Designing a Minibinder for the Peroxide Operon Regulator

How can a small helical protein cover a surface where oily side chains lie among charged groups and exposed backbone? Burying nonpolar surface is generally favorable, but a polar group that gives up its water needs a new partner. This site on the bacterial peroxide operon regulator poses that problem for a three-helix, 85-residue minibinder.

The target sequence: MRADTKAKDVLPILQNAGLSKTPQRIAVLNILAKADEPINIAAMKQALKSKIGIDRVTLYRTLSLFKKHAIIREISSVNGTNYFELATLEHPVHPHFICRNCAKLSCLEPLTFSQASPLLTTDKDYSVEHIEINISGLCAGCRNATKLQKRSKNNANK

The starting binder: MTKEQTQRLFSEMLQIMYGALQTIKEKAKTLEEALELATELAKYVVKFYKENEKDMTKLNKRRAFRTLKDTLEYIAELKEAIAKQ

Structures and outcomes alike are computer predictions, unconfirmed by experiment. Each round compares a variant with the incumbent, the best design so far, and every mutation is in the binder.

1. Does the Leu59 to Gln variant show enhanced affinity over the starting design? Yes, predicted affinity is enhanced, and it becomes the incumbent. In helix 3, leucine only grazes the target's Asn16, His69 and Ala70, whereas glutamine rests against its Ala17. A hydrogen bond to the backbone of target Ala87 also passes from binder Arg63 to binder Gln15. An amide plausibly suits this partly polar patch better than a hydrocarbon does.

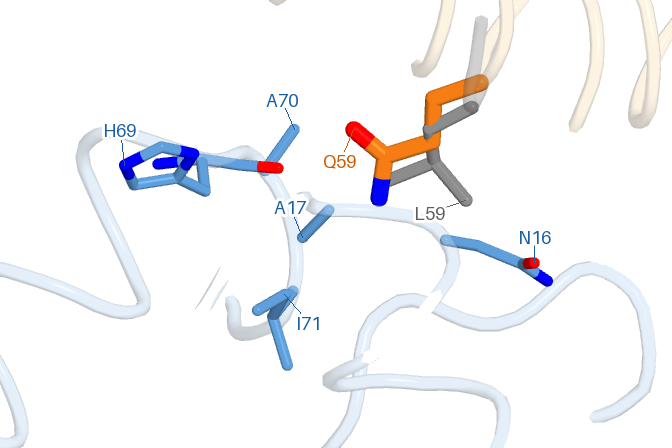
Leu59 to Gln, with the old side chain in gray, the new one in orange, and target residues including Asn16, Ala17 and His69 in blue. These views use one predicted model apiece and draw its polar contacts as dashes; the text goes by what most predictions agree on, which may be fewer bonds.

2. Consider Met13 to Lys with Ile16 to Leu. Does the pair raise, lower or preserve binding? It raises predicted binding, and both helix 1 mutations are kept. Lysine retains methionine's contact with target Leu120, adding a hydrogen bond to that residue's backbone and a salt bridge to target Asp123. Leucine touches the target's Val93, Leu120 and Ile131, as isoleucine does, and also reaches Ala116 and Leu119. Elsewhere, binder Gln5 gains a hydrogen bond to target Glu129. Charge pairing and fuller packing may both help, but neither mutation is tested alone.

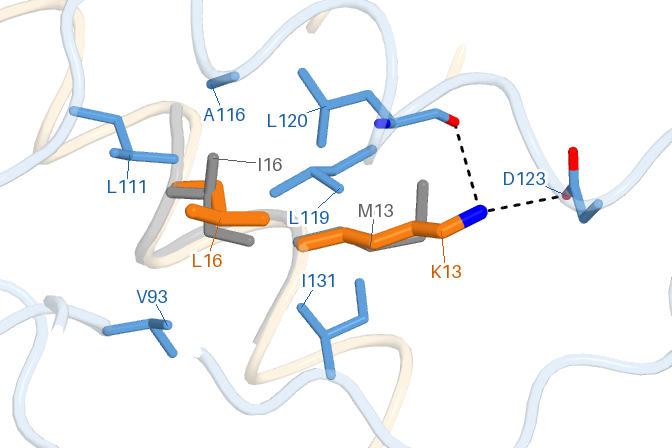
Met13 to Lys and Ile16 to Leu, with target Val93, Ala116, Leu119, Leu120, Asp123 and Ile131.

3. Does Glu4 to Trp strengthen or weaken the complex? It does neither in the prediction, so the incumbent stays. Near the start of helix 1, either side chain lies against target Lys68. That such different residues fare alike suggests this position contributes little.

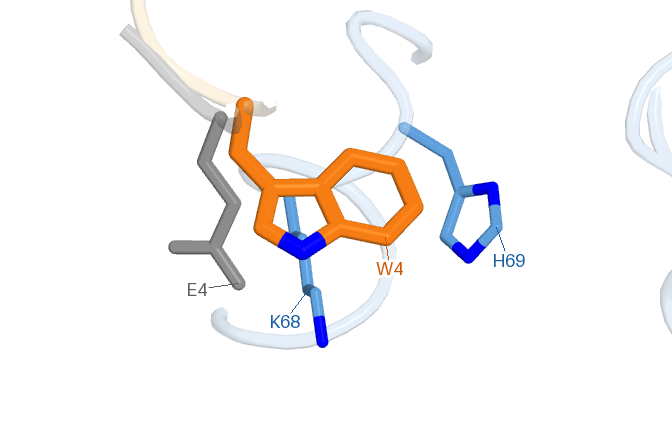
Glu4 to Trp, beside target Lys68 and His69.

4. Does Gly19 to Phe enhance affinity over the incumbent? No, predicted affinity is greatly diminished, and glycine stays. In helix 1, glycine sits just within reach of the target's Pro92 and Leu111. The new ring presses on target Pro92 and Pro110, while binder Gln15 loses its packing against target Val93 and binder Leu16 loses target Ile131. The added bulk probably props the helix away from the surface.

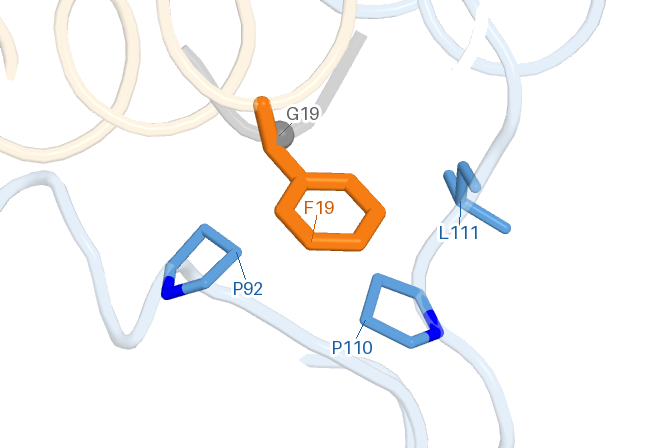
Gly19 to Phe, with target Pro92, Pro110 and Leu111.

5. Take Gln5 to Glu together with Gln59 to Leu. Is binding raised, lowered or preserved? Computed binding is lowered, and neither is kept. In helix 1, Gln5 hydrogen-bonds to target Glu129, whereas glutamate sets one negative charge beside another. In the incumbent, Gln59 touches target Ala17 and hydrogen-bonds to the backbone of target His69; leucine trades these for contact with target Asn16. Either lost polar pairing could explain the decline.

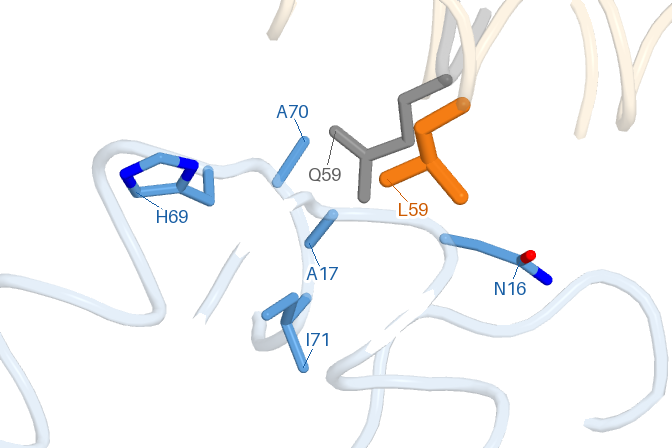
Gln59 to Leu, with target Asn16, Ala17, His69 and Ala70.

6. Does Gly19 to Trp strengthen or weaken the complex? It weakens the modelled complex severely and is set aside. Where glycine hardly meets the target, tryptophan reaches the target's Met1, Arg2, Glu90, Pro92 and Pro110. Yet binder Gln15 and Leu16 again lose their packing against target Val93 and Ile131, respectively. As with phenylalanine, the ring's own contacts seem to come at the expense of its neighbors' fit.

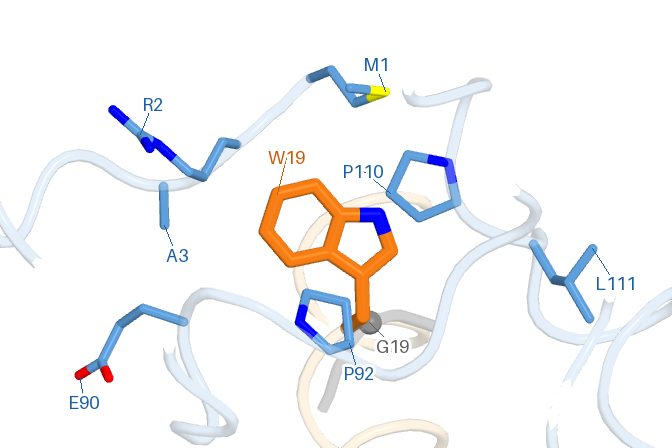
Gly19 to Trp, with target Met1, Arg2, Glu90, Pro92 and Pro110.

7. Does the variant with Gln5 to His and Glu12 to Lys show enhanced affinity? No, predicted affinity falls steeply, and the incumbent stands. Histidine loses glutamine's hydrogen bond to target Glu129. In helix 1, Glu12 nestles against the target's Val93, His130 and Ile131, hydrogen-bonding to His130 and the Ile131 backbone. Lysine keeps those bonds but no longer packs against His130, which binder Arg8 also releases, and binder Leu16 loses target Ile131. The charge reversal may unsettle this cluster, though its effect cannot be separated from histidine's.

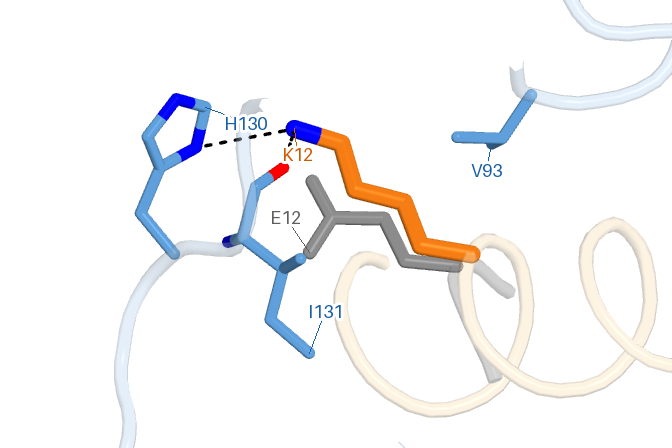
Glu12 to Lys, with target Val93, His130 and Ile131.

8. Consider Glu12 to Ser. Does it raise, lower or preserve binding? It sharply lowers predicted binding, so glutamate remains. Serine still touches target Ile131, but gives up glutamate's hydrogen bonds and its packing against target Val93 and His130. Binder Arg8 loses its hold on His130 too. This lone mutation shows that position 12 matters, probably because serine is too short to span these partners.

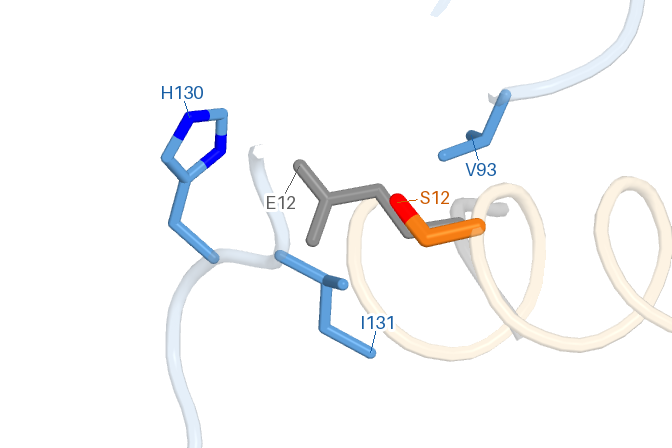
Glu12 to Ser, with target Val93, His130 and Ile131.

9. Does Arg8 to Thr strengthen or weaken the complex? Neither, by prediction, and the incumbent is retained. In helix 1, arginine leans on target His130 and hydrogen-bonds to it, while threonine merely brushes target Glu129. Binder Tyr44 gains a hydrogen bond to the backbone of target Leu120, which may compensate. Still, arginine's contacts look dispensable, suggesting that the previous round's drop comes mainly from Glu12's own lost interactions.

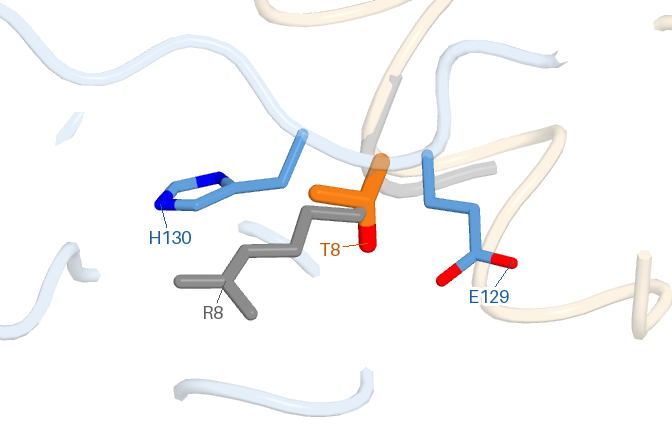
Arg8 to Thr, beside target Glu129 and His130.

10. Does the Arg62 to Thr variant show enhanced affinity? No, computed affinity is comparable, and arginine stays. From helix 3, arginine touches and hydrogen-bonds to target Asn16, which threonine scarcely reaches. The bond may be worth little because water can serve the asparagine about as well.

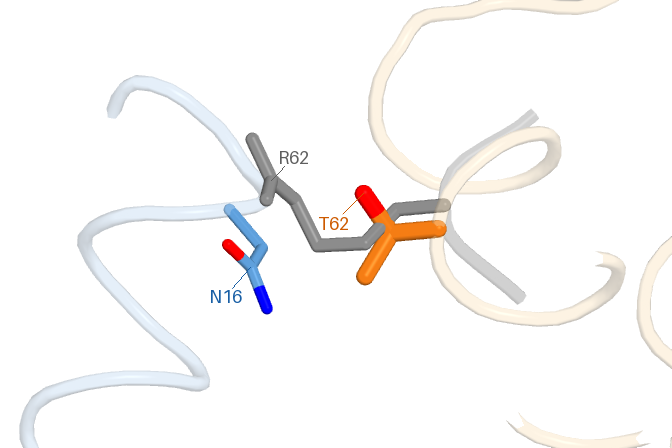
Arg62 to Thr, beside target Asn16.

11. What about Tyr44 to Asp: does it raise, lower or preserve binding? It preserves predicted binding, leaving the incumbent in place. This helix 2 position exchanges tyrosine's contact with target Leu120 for aspartate's contact with target Phe113. The tyrosine ring therefore seems unnecessary, although a carboxylate is no natural partner for a nonpolar patch.

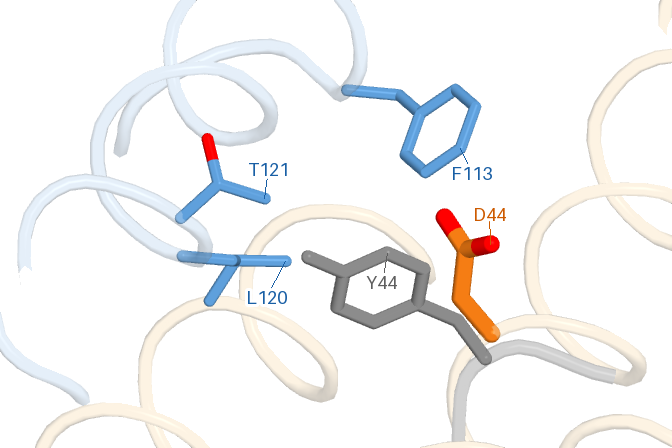
Tyr44 to Asp, with target Phe113, Leu120 and Thr121.

12. Does Tyr44 to Val strengthen or weaken the complex? It strengthens the modelled complex and is carried forward. Like aspartate, valine shifts the contact from target Leu120 to Phe113. Binder Arg62 also gains a hydrogen bond to the backbone of target Asn16. Since both small residues reach the same ring, valine's advantage plausibly lies in covering it without the cost of stripping water from a charge.

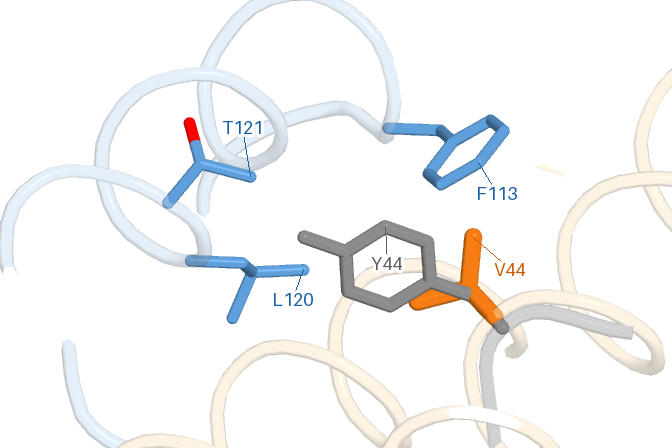
Tyr44 to Val, with target Phe113, Leu120 and Thr121.

13. Do Leu9 to Met and Glu40 to Arg together enhance affinity? No, expected affinity is comparable, and neither is adopted. In helix 1, methionine keeps leucine's contact with target Val128 but loses target Ile131. In helix 2, either charge at position 40 lies against target Phe113, perhaps through its hydrocarbon stem. Binder Lys13 loses its salt bridge and backbone hydrogen bond, and the contacts do not explain why these losses cost so little.

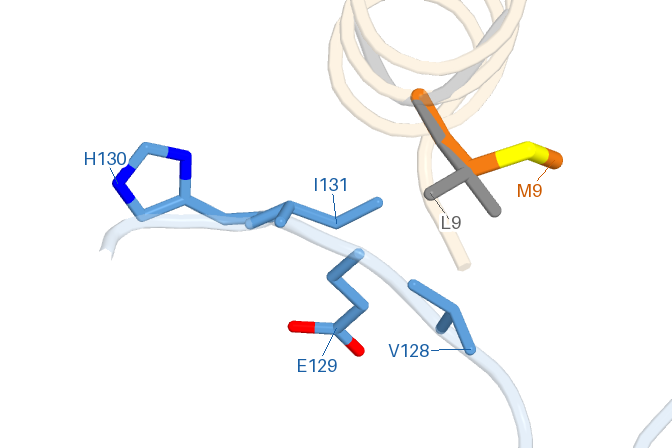
Leu9 to Met, with target Val128, Glu129, His130 and Ile131.

14. Consider Gln22 to Met with Glu26 to Lys. Do they raise, lower or preserve binding? They raise predicted binding, and both join the incumbent. Late in helix 1, methionine replaces glutamine's hydrogen bond to the backbone of target Glu90 with nonpolar packing against target Pro92. Glu26 has no lasting partner, whereas lysine forms a salt bridge with target Glu109. Both changes make chemical sense, but their shares of the gain are unknown.

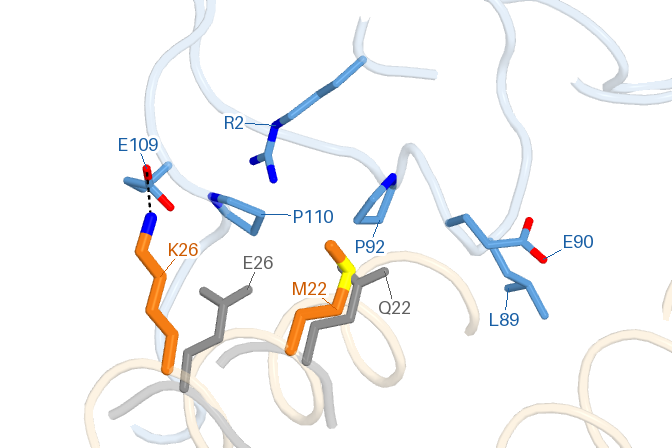
Gln22 to Met and Glu26 to Lys, with target Glu90, Pro92 and Glu109.

15. Does Leu16 to Tyr strengthen or weaken the complex? It is predicted to weaken it, so leucine stays. Tyrosine keeps contact with the target's Val93, Leu119 and Ile131 and adds Leu111, but lets go of Ala116 and Leu120. Binder Glu12 also stops packing against target Val93 and Ile131. A long, hydroxyl-tipped ring apparently fits this oily pocket less well than leucine.

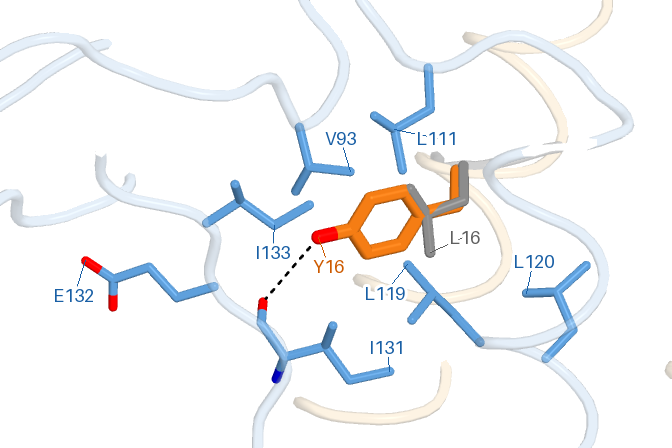
Leu16 to Tyr, with target Val93, Leu111, Leu119, Leu120 and Ile131.

16. Does the variant with Met22 to Arg and Gln59 to Ile show enhanced affinity? No, predicted affinity is diminished, and both are dropped. Arginine leaves target Pro92 to hydrogen-bond with the backbone of target Glu90, as glutamine does at this position. Isoleucine touches target Asn16, giving up target Ala17 and the bond to the target's His69 backbone. The result agrees with the earlier preference for glutamine at 59, although either mutation could be responsible.

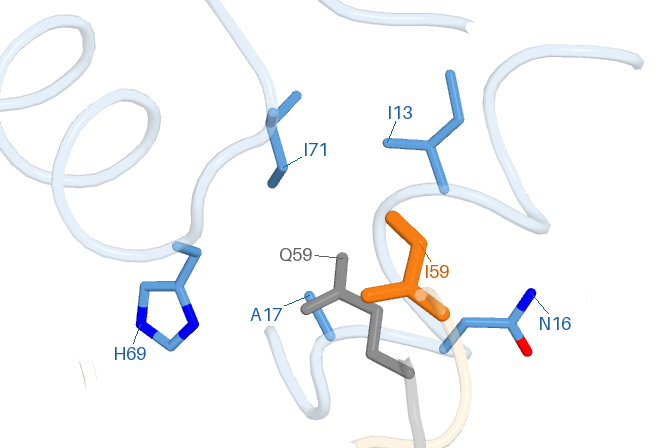
Gln59 to Ile, with target Asn16, Ala17 and His69.

The best design overall is the incumbent from round 14, predicted to bind far better than the start and with a confidently modelled interface. It carries Met13 to Lys, Ile16 to Leu, Gln22 to Met, Glu26 to Lys, Tyr44 to Val and Leu59 to Gln.

Its sequence: MTKEQTQRLFSEKLQLMYGALMTIKKKAKTLEEALELATELAKVVVKFYKENEKDMTKQNKRRAFRTLKDTLEYIAELKEAIAKQ

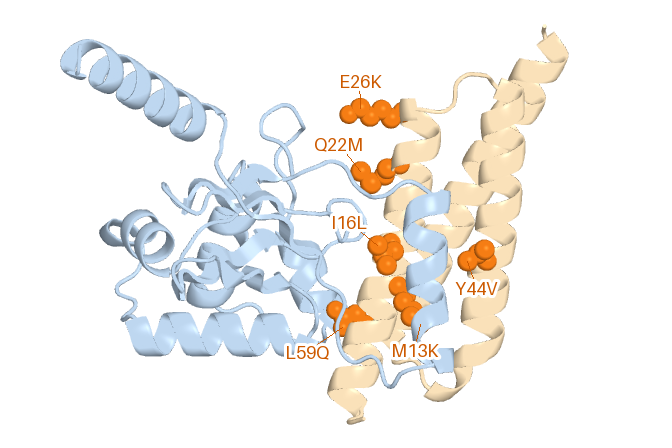
The whole final complex, with the target in pale blue, the binder in pale orange and the side chains that differ from the start as orange spheres.

So what does this target want from a binder? The predictions favor a closely seated helix 1, with Glu12 bonding to target His130 and Ile131, Leu16 filling the pocket between target Val93 and Leu120, and Gly19 leaving room beside target Pro92. Binder Gln15 adds hydrogen bonds, though it is never varied. The favored helix also places Lys13 and Lys26 opposite target Asp123 and Glu109, and Met22 on target Pro92, each supported only by paired mutations. On the other helices, the predictions favor small, nonpolar valine at 44 against target Phe113, and glutamine at 59 beside the target's His69 backbone.

Binder positions 4, 8, 9, 40 and 62 tolerate the substitutions tried. The predictions chiefly disfavor large rings at 19 and cutting Glu12 down to serine, followed by tyrosine at 16 and a branched hydrocarbon at 59. Paired mutations also counsel against a positive charge at 12 or an acid at 5, facing target Glu129.